The starting design is a 67-residue minibinder that lays two helices against a mostly helical face of competence protein ComFB from Eubacteriales. Every structure and outcome here is computed by a prediction model, and no binding has been measured.

Target sequence: MNKILHNLMEDLVIKQIDHIVDSFNCCKCEQCRLDIASYALNRLPAKYVVTTQGELITRLDSLDLQFETNVTTAITQGIILVGNNPRHEEFDN

Starting binder: SKRAELLAIVAAVVKPFIKRHGPDEERTIKFAKNVVRQLAPDDPDQEEYLKEAEELVKRLVKEAKND

Predicted structure:
């Protein structure tokens, strides 16, 4: 299978946002989710790997406790900043 | 209040953590306390938040085991 170069942190942040954002009372639209992800990624170290697509998925499921804490906290801080102050209007024009 | 907001955050992140990793009390308390320390660094009330987070986790873990 073909190998890919990928930042594992991007997949972890997006996956973890999907796991926890529904537990918060905040805007959950695509723009807000991307803004939360951007906030979290800029506060976390990049983790570039060369791997296959199947191996990437397995690695996302095996992360240690401290790493999950760091990712979750960064996402939570993003939710507080972005999710409570969305950049979009609620009005339809 | 800051206390109520912090504990709401702890509950919001702990519930999915329990679903992912199972209702292990010790591990979940460690996770929740680490979250509190990162969200409220240098807060003079941090020790109170840590105790309250532990009690919240104990309740959440017990509820998950009774499911």
């Amino acid at each position: 299978m073909n190998k890919i170069l990928h930042n594992l942190m991007e997949d972890l942040v997006i996956k973890q946002i999907d796991h926890i954002v529904d537990s918060f009372n905040c805007c959950k639209c695509e723009q807000c989710r991307l803004d939360i992800a951007s906030y979290a990624l800029n506060r976390l170290p990049a983790k570039y790997v060369v791997t296959t697509q199947g191996e990437l998925i397995t690695r996302l499921d095996s992360l240690d406790l401290q790493f999950e804490t760091n990712v979750t906290t960064a996402i939570t801080q993003g939710i507080i900043l972005v999710g409570n102050n969305p950049r979009h209007e609620e009005f339809d024009n | 209040s800051k206390r109520a907001e912090l504990l709401a955050i702890v509950a919001a992140v702990v519930k999915p953590f329990i679903k992912r990793h199972g209702p292990d009390e010790e591990r979940t308390i460690k996770f929740a306390k680490n979250v509190v320390r990162q969200l409220a660094p240098d807060d003079p009330d941090q020790e109170e938040y840590l105790k309250e987070a532990e009690e919240l986790v104990k309740r959440l873990v017990k509820e998950a085991k009774n499911d």

On binder helix 1, Ile9, Ala12, Val13 and Pro16 cover a patch formed by target Ile20, Ser23, Phe24, Thr72, Thr76 and Ile80. Further along, binder Phe17, Arg20 and His21 gather around target Glu68. Helix 2 follows the target helix running from Leu65 to Gln77, with binder Phe31 lying across its early turns and binder Gln38 hydrogen bonding to target Asn70 and Thr73. Each round makes replacements in the working design, the best binder so far, and is compared with it.

Round 1 makes I9N and L39M, and the pair is predicted to be beneficial. On helix 1, Asn9 still touches target Phe24 and Thr76 but gives up the isoleucine's contact with Ile80. On helix 2, Met39 keeps target Thr73 and trades Gln77 for Thr76. Flexible methionine may fit these threonines better than branched leucine, though neither replacement is tested alone. Both enter the working design.

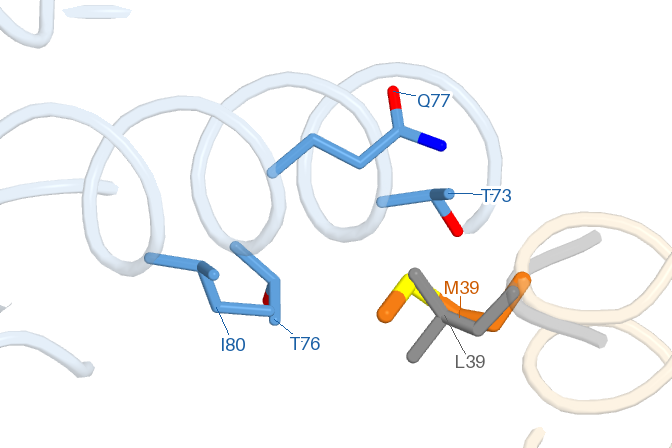
L39M beside target Thr73, Thr76, Gln77 and Ile80, with the old side chain gray, the new one orange and target residues blue. Each close-up shows one of several predicted models, with close polar atoms joined by dashes; a bond that most other predictions lack is treated as absent in the text.

Round 2 tries N9D with F31Q, and predicted binding is far weaker. The binder can no longer be placed reliably, so only the old contacts offer clues. Asn9 lies against target Phe24 and Thr76, and Phe31 spans target Leu65, Glu68, Thr69 and Thr72. Losing the broad ring, or putting a charge beside a nonpolar patch, could each be costly. Neither replacement is kept.

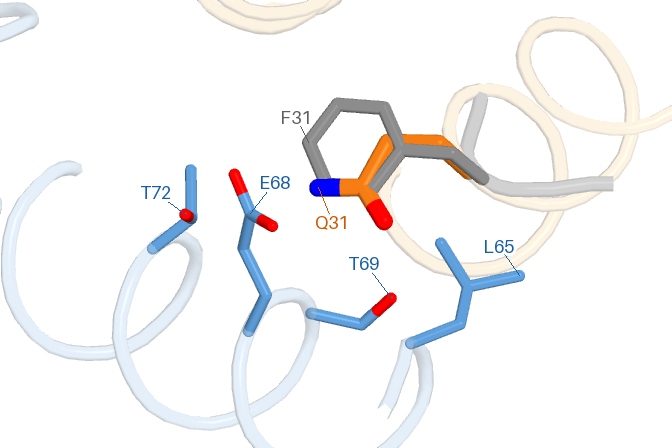
F31Q laid onto the earlier pose, among target Leu65, Glu68, Thr69 and Thr72.

In round 3, A12M and F31R are predicted to diminish binding sharply. No dependable pose emerges. Ala12 sits against target Ser23 and Phe24, where methionine may lack room, while arginine brings a charge to the largely nonpolar surface that binder Phe31 covers. The working design stays as it is.

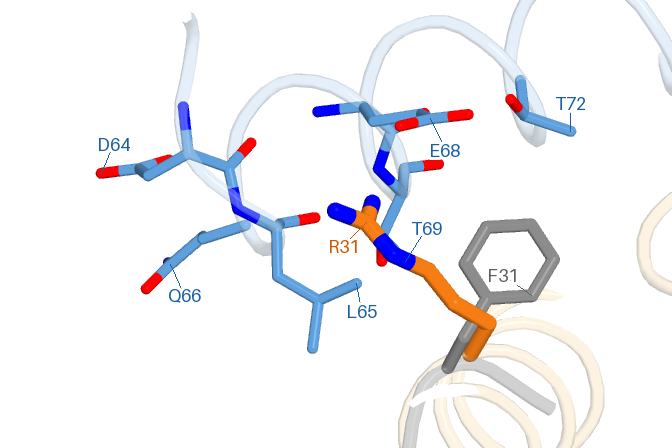
F31R superimposed on the earlier pose, near target Leu65, Glu68, Thr69 and Thr72.

Round 4 makes N34L, and the modelled interaction gets stronger. Asn34 on helix 2 touches only target Thr69, whereas leucine also reaches target Leu65. A nonpolar side chain probably suits that leucine and the threonine's methyl group better than an amide does. The gain comes even though binder Phe31 loses contact with target Glu68. Leu34 is carried forward.

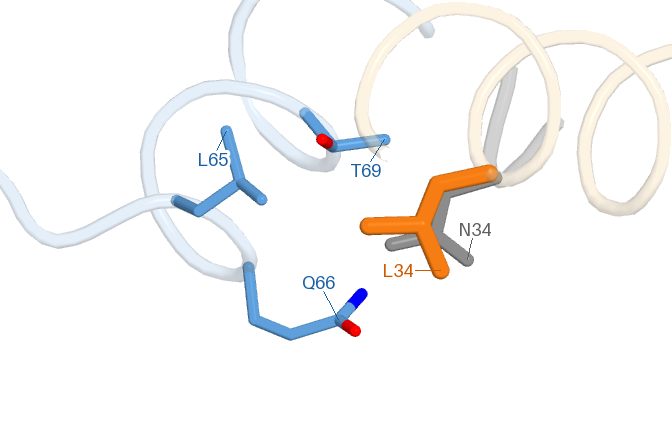
N34L with target Leu65, Gln66 and Thr69.

Round 5 tests P16H, which is predicted to weaken binding greatly. Pro16 on helix 1 rests on target Ile20 and Ser23, and with histidine there the placement of the binder becomes uncertain. The larger, more polar ring may not fit where compact proline does. Pro16 stays.

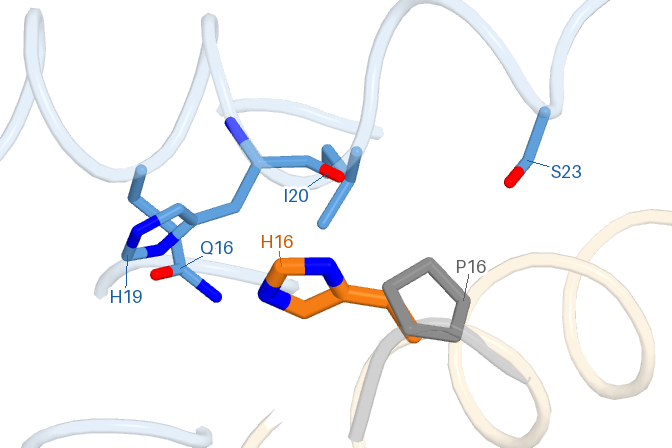
P16H laid onto the earlier pose, beside target Gln16, His19, Ile20 and Ser23.

Round 6 makes A12L, and it is predicted to be strongly deleterious. Ala12 contacts target Ser23 and Phe24, close enough for a backbone hydrogen bond to the serine. The leucine variant has no trustworthy pose, plausibly because its bulk holds the chains apart, a reading that also fits the methionine of round 3. Alanine is retained.

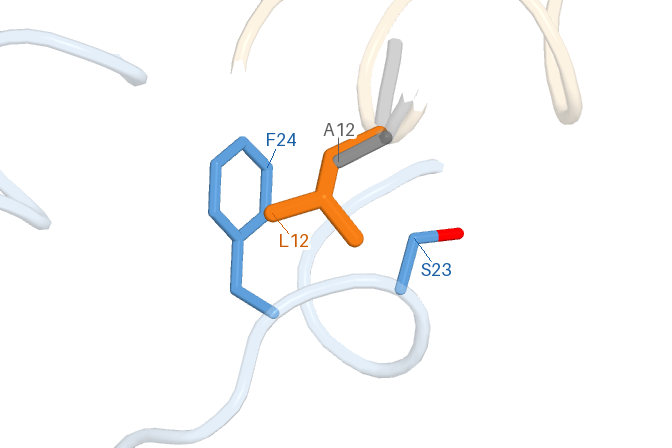
A12L overlaid on the earlier pose, next to target Ser23 and Phe24.

With V13M and L34Q in round 7, the modelled interaction gets much weaker. The complex is too uncertain to read new contacts from. Val13 sits between target Phe24 and Thr72, where a longer side chain may crowd, and Gln34 returns an amide to the site by target Leu65 and Thr69. Either could be responsible, and both are dropped.

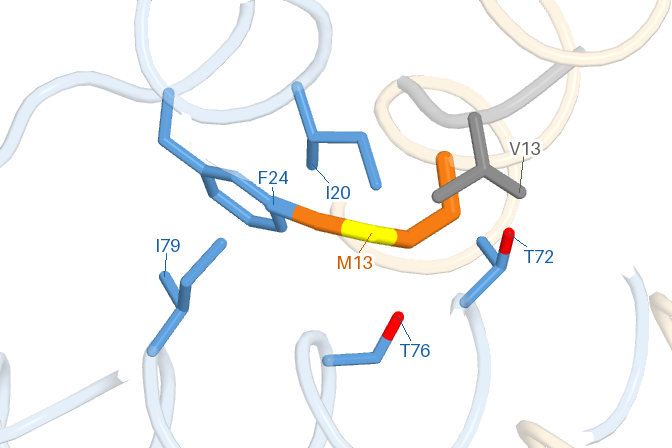
V13M among target Ile20, Phe24, Thr72, Thr76 and Ile79.

Round 8 combines V35F and Q38N, which are predicted to boost binding. Val35 on helix 2 only grazes target Thr69 and Thr73, while Phe35 lies against Thr72, Thr73 and Thr76. Asn38, although shorter than glutamine, preserves the hydrogen bonds to target Asn70 and Thr73. The contacts suggest that the ring fills an underused space, but this round cannot divide the credit. Both join the working design.

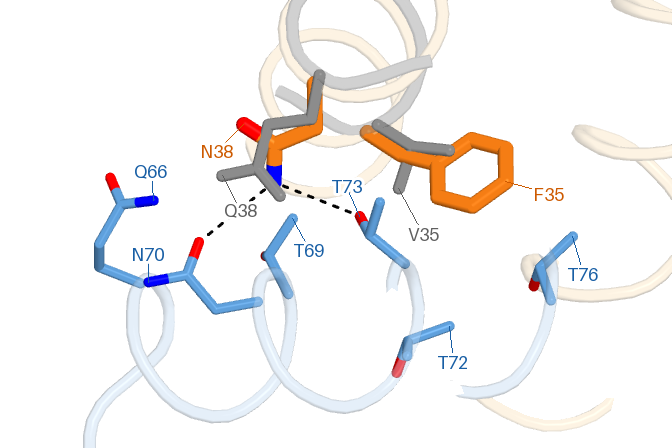
V35F and Q38N facing target Thr69, Asn70, Thr72, Thr73 and Thr76.

Round 9 introduces P16T and K30L, and predicted binding is weaker. Thr16 keeps target Ile20, adds His19 and hydrogen bonds to Ser23, while Leu30 touches target Leu65 as the lysine does. Binder Arg20 gains a hydrogen bond to target Gln16, but the backbone bond between binder Ala12 and target Ser23 disappears. The new polar contacts may not repay that loss. The pair is set aside.

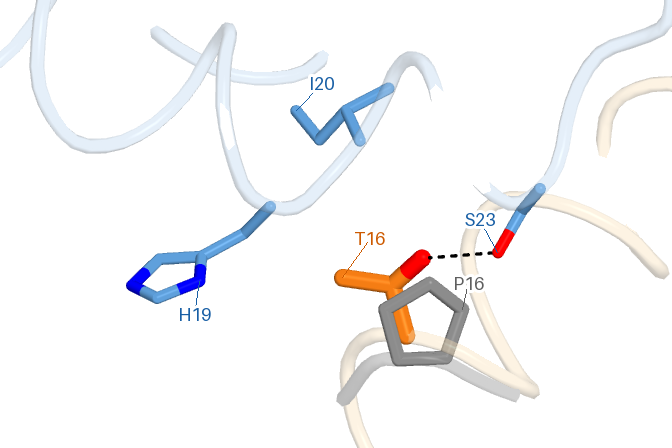
P16T with target His19, Ile20 and Ser23.

In round 10, N38S and M39S are predicted to be deleterious. Ser38 still touches target Thr73 but lacks the asparagine's hydrogen bonds to it and to Asn70. Met39, which by now covers target Thr73, Thr76 and Gln77, gives way to a serine that hardly reaches Thr73. Serine seems too short for this end of helix 2, and neither replacement is adopted.

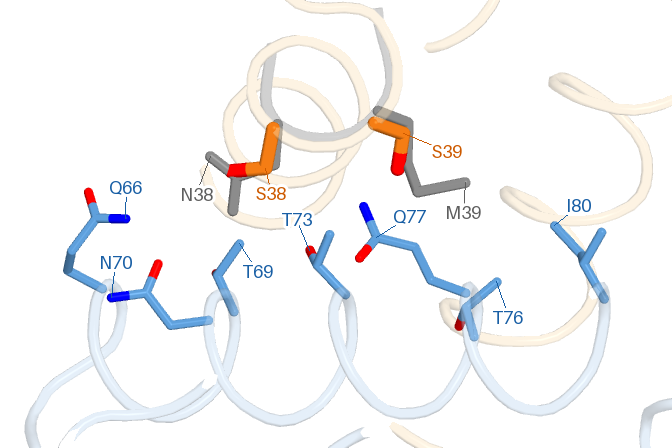
N38S and M39S near target Asn70, Thr73, Thr76 and Gln77.

Round 11 pairs F31R with N38D, and the modelled interaction gets far weaker. As in round 3, a variant carrying Arg31 has no reliable pose. It gives up the ring lying on target Leu65, Thr69 and Thr72, and aspartate cannot donate hydrogen bonds to target Asn70 or Thr73 as an amide can. The working design is unchanged.

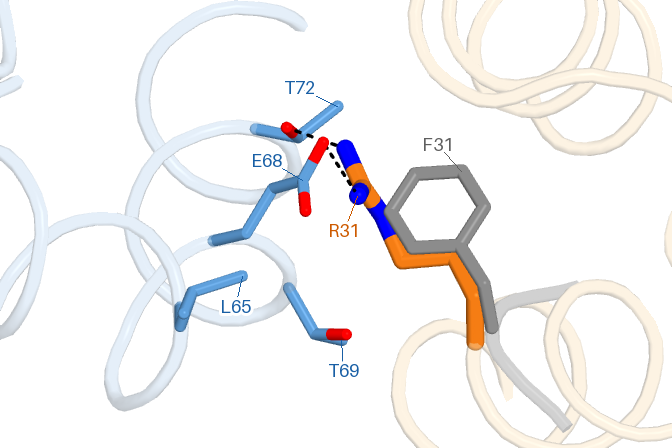
F31R laid onto the earlier pose, against target Leu65, Glu68, Thr69 and Thr72.

Round 12 makes F31L and F35Q, together predicted to diminish binding severely. The two binder phenylalanines cover a continuous strip from target Leu65 to Thr76, and without them the model cannot settle on a placement. A smaller aliphatic group and an amide probably cover that strip poorly. Both rings stay.

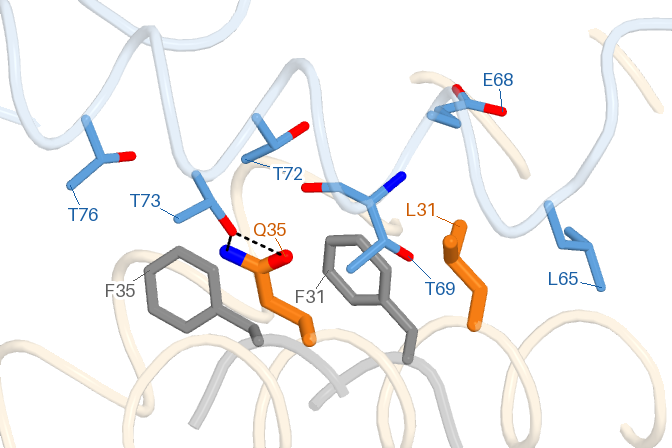
F31L and F35Q superimposed on the earlier pose, along target Leu65, Thr69, Thr72, Thr73 and Thr76.

Round 13 tries R20I, which is predicted to be about neutral. Arg20 on helix 1 forms a salt bridge with target Glu68 and both touches and hydrogen bonds to target His19. Isoleucine keeps only the packing against His19. The polar links may be worth little because water competes for them. With no clear gain, Arg20 remains.

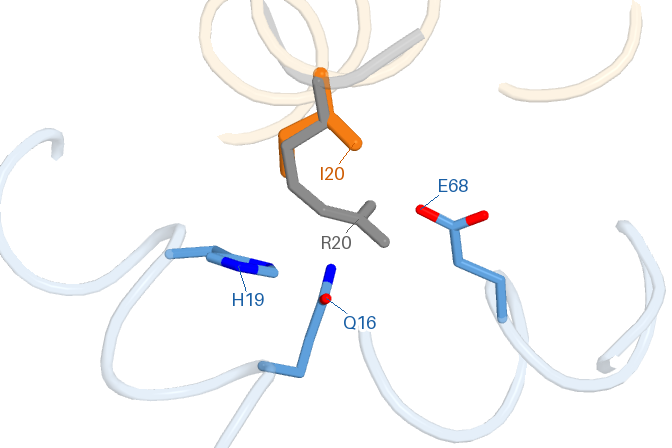
R20I beside target Gln16, His19 and Glu68.

Round 14 brings R27E and F31V, and they are predicted to weaken binding. Glu27 on helix 2 rests on target Leu65, which the arginine only brushes. Val31 keeps that leucine but loses target Thr69 and Thr72. Binder Val13, His21 and Lys30 also lose their packing on target Phe24, Glu68 and Leu65, respectively, suggesting a wider loosening. Neither replacement is kept.

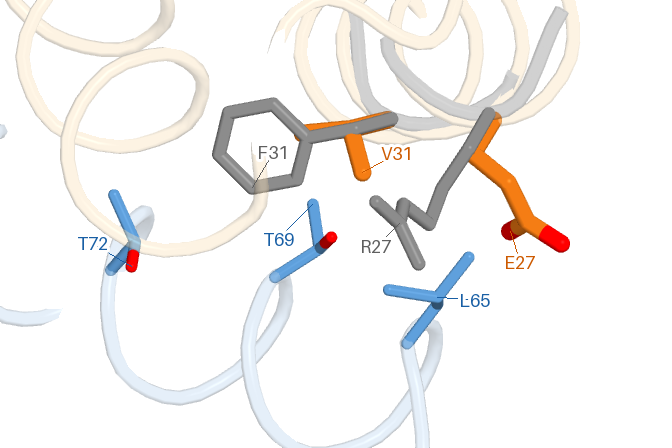
R27E and F31V with target Leu65, Thr69 and Thr72.

Round 15 tests F35Q alone, and predicted binding is much weaker. Gln35 hydrogen bonds to target Thr73 and the backbone of Thr69, and touches Thr69 and Thr72, but the ring's packing on Thr73 and Thr76 is gone. Binder Leu34 also loses target Gln66, and binder Met39 loses target Thr73 and Gln77. Hydrogen bonds appear a poor substitute for covering these threonines. Phe35 stays.

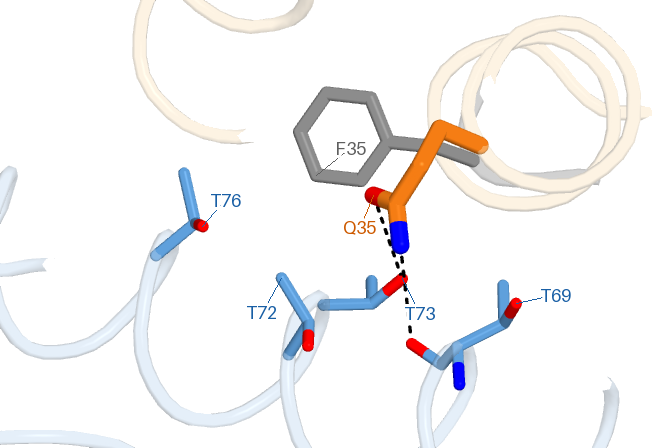
F35Q among target Thr69, Thr72, Thr73 and Thr76.

In round 16, F35G is predicted to be highly deleterious. Glycine removes the side chain that lies on target Thr72, Thr73 and Thr76, and no credible pose results. It probably leaves a cavity and may also destabilize helix 2. The replacement is discarded.

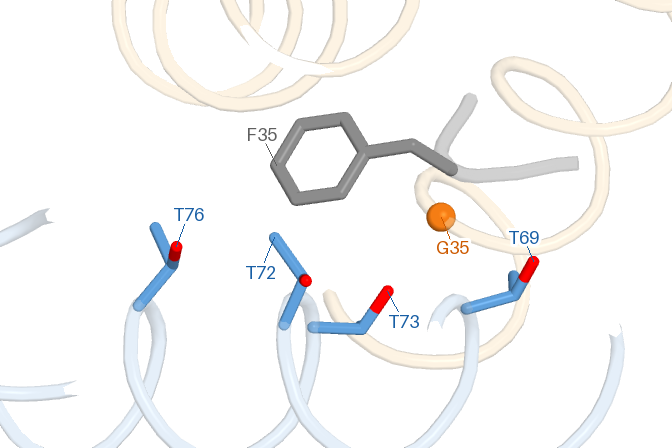
F35G overlaid on the earlier pose, facing target Thr69, Thr72, Thr73 and Thr76.

Round 17 combines F35H and N38D, and the modelled interaction gets much weaker. His35 touches target Thr73 and Thr76 and hydrogen bonds to the former, but misses Thr72. Asp38 stays against target Thr73 without the asparagine's hydrogen bonds. A smaller, polar ring may be insufficient, although the new charge could share the blame. Both are dropped.

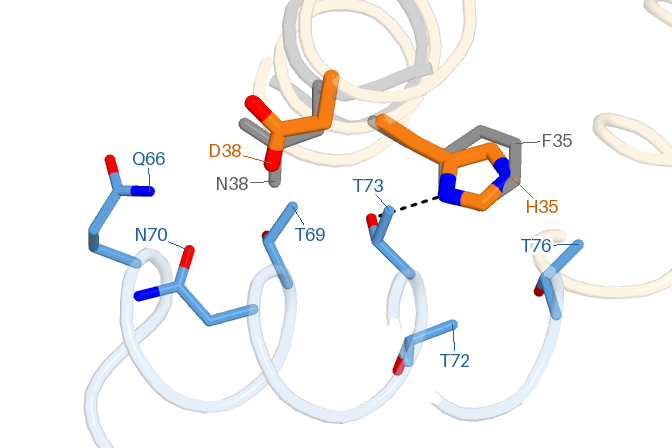
F35H and N38D near target Asn70, Thr72, Thr73 and Thr76.

Round 18 makes F31V and L34A, which are predicted to weaken binding greatly. Val31 is left skimming target Thr69, and Ala34 keeps that threonine while losing target Leu65 and Gln66. Binder Val13, His21 and Lys30 shed the same contacts as in round 14. Shrinking both neighbours likely leaves target Leu65 poorly covered. The working design stands.

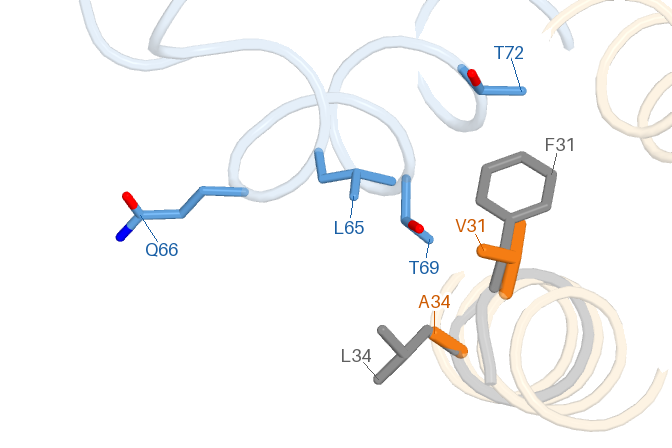
F31V and L34A with target Leu65, Gln66, Thr69 and Thr72.

With F35L and N38D in round 19, predicted binding is far weaker. Leu35 contacts target Thr69 in place of Thr72, Thr73 and Thr76, and Asp38 keeps the hydrogen bond to target Thr73 but not to Asn70. Binder His21, Phe31 and Met39 lose packing on target Glu68, Thr72 and Thr73, respectively. Shape may matter at position 35 as well as hydrophobicity, though the aspartate clouds that inference. Neither is kept.

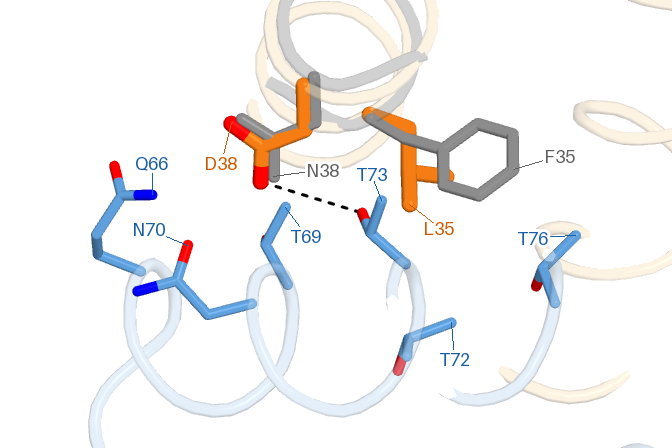
F35L and N38D beside target Thr69, Asn70, Thr72, Thr73 and Thr76.

The best design overall is the working design from round 8, carrying I9N, N34L, V35F, Q38N and L39M. Its predicted binding is far stronger than that of the starting design, and its interface is modelled with confidence.

Final binder: SKRAELLANVAAVVKPFIKRHGPDEERTIKFAKLFVRNMAPDDPDQEEYLKEAEELVKRLVKEAKND

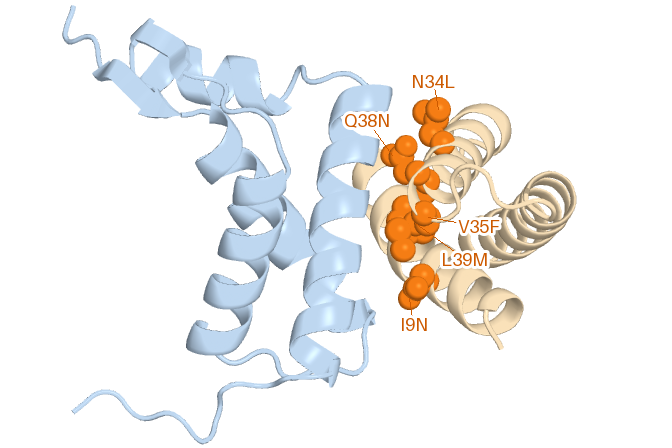
The final complex, with the target pale blue, the binder pale orange and side chains that differ from the start as orange spheres.

The predictions favor a binder that covers the target's threonine-rich helix with large nonpolar side chains. Threonine offers a methyl group as well as a hydroxyl, and this row of them appears to reward packing. Binder Phe31 and Leu34 cover the end around target Leu65 and Thr69, Phe35 covers target Thr72, Thr73 and Thr76, and Met39 extends to target Gln77. Single replacements support Leu34 and Phe35 directly. The case for Phe31, for Met39 and for a neutral amide at position 38 that bonds to target Asn70 and Thr73 rests on paired replacements.

On helix 1, the predictions favor compact residues, Ala12 and Pro16 and possibly Val13, against target Ile20, Ser23 and Phe24. Binder position 20 tolerates isoleucine despite losing its salt bridge. The changes to avoid are added bulk at binder positions 12 and 16, smaller or polar side chains at 31, 34 and 35, and probably serine or aspartate at 38. New hydrogen bonds are not predicted to make up for lost packing at the centre of this interface.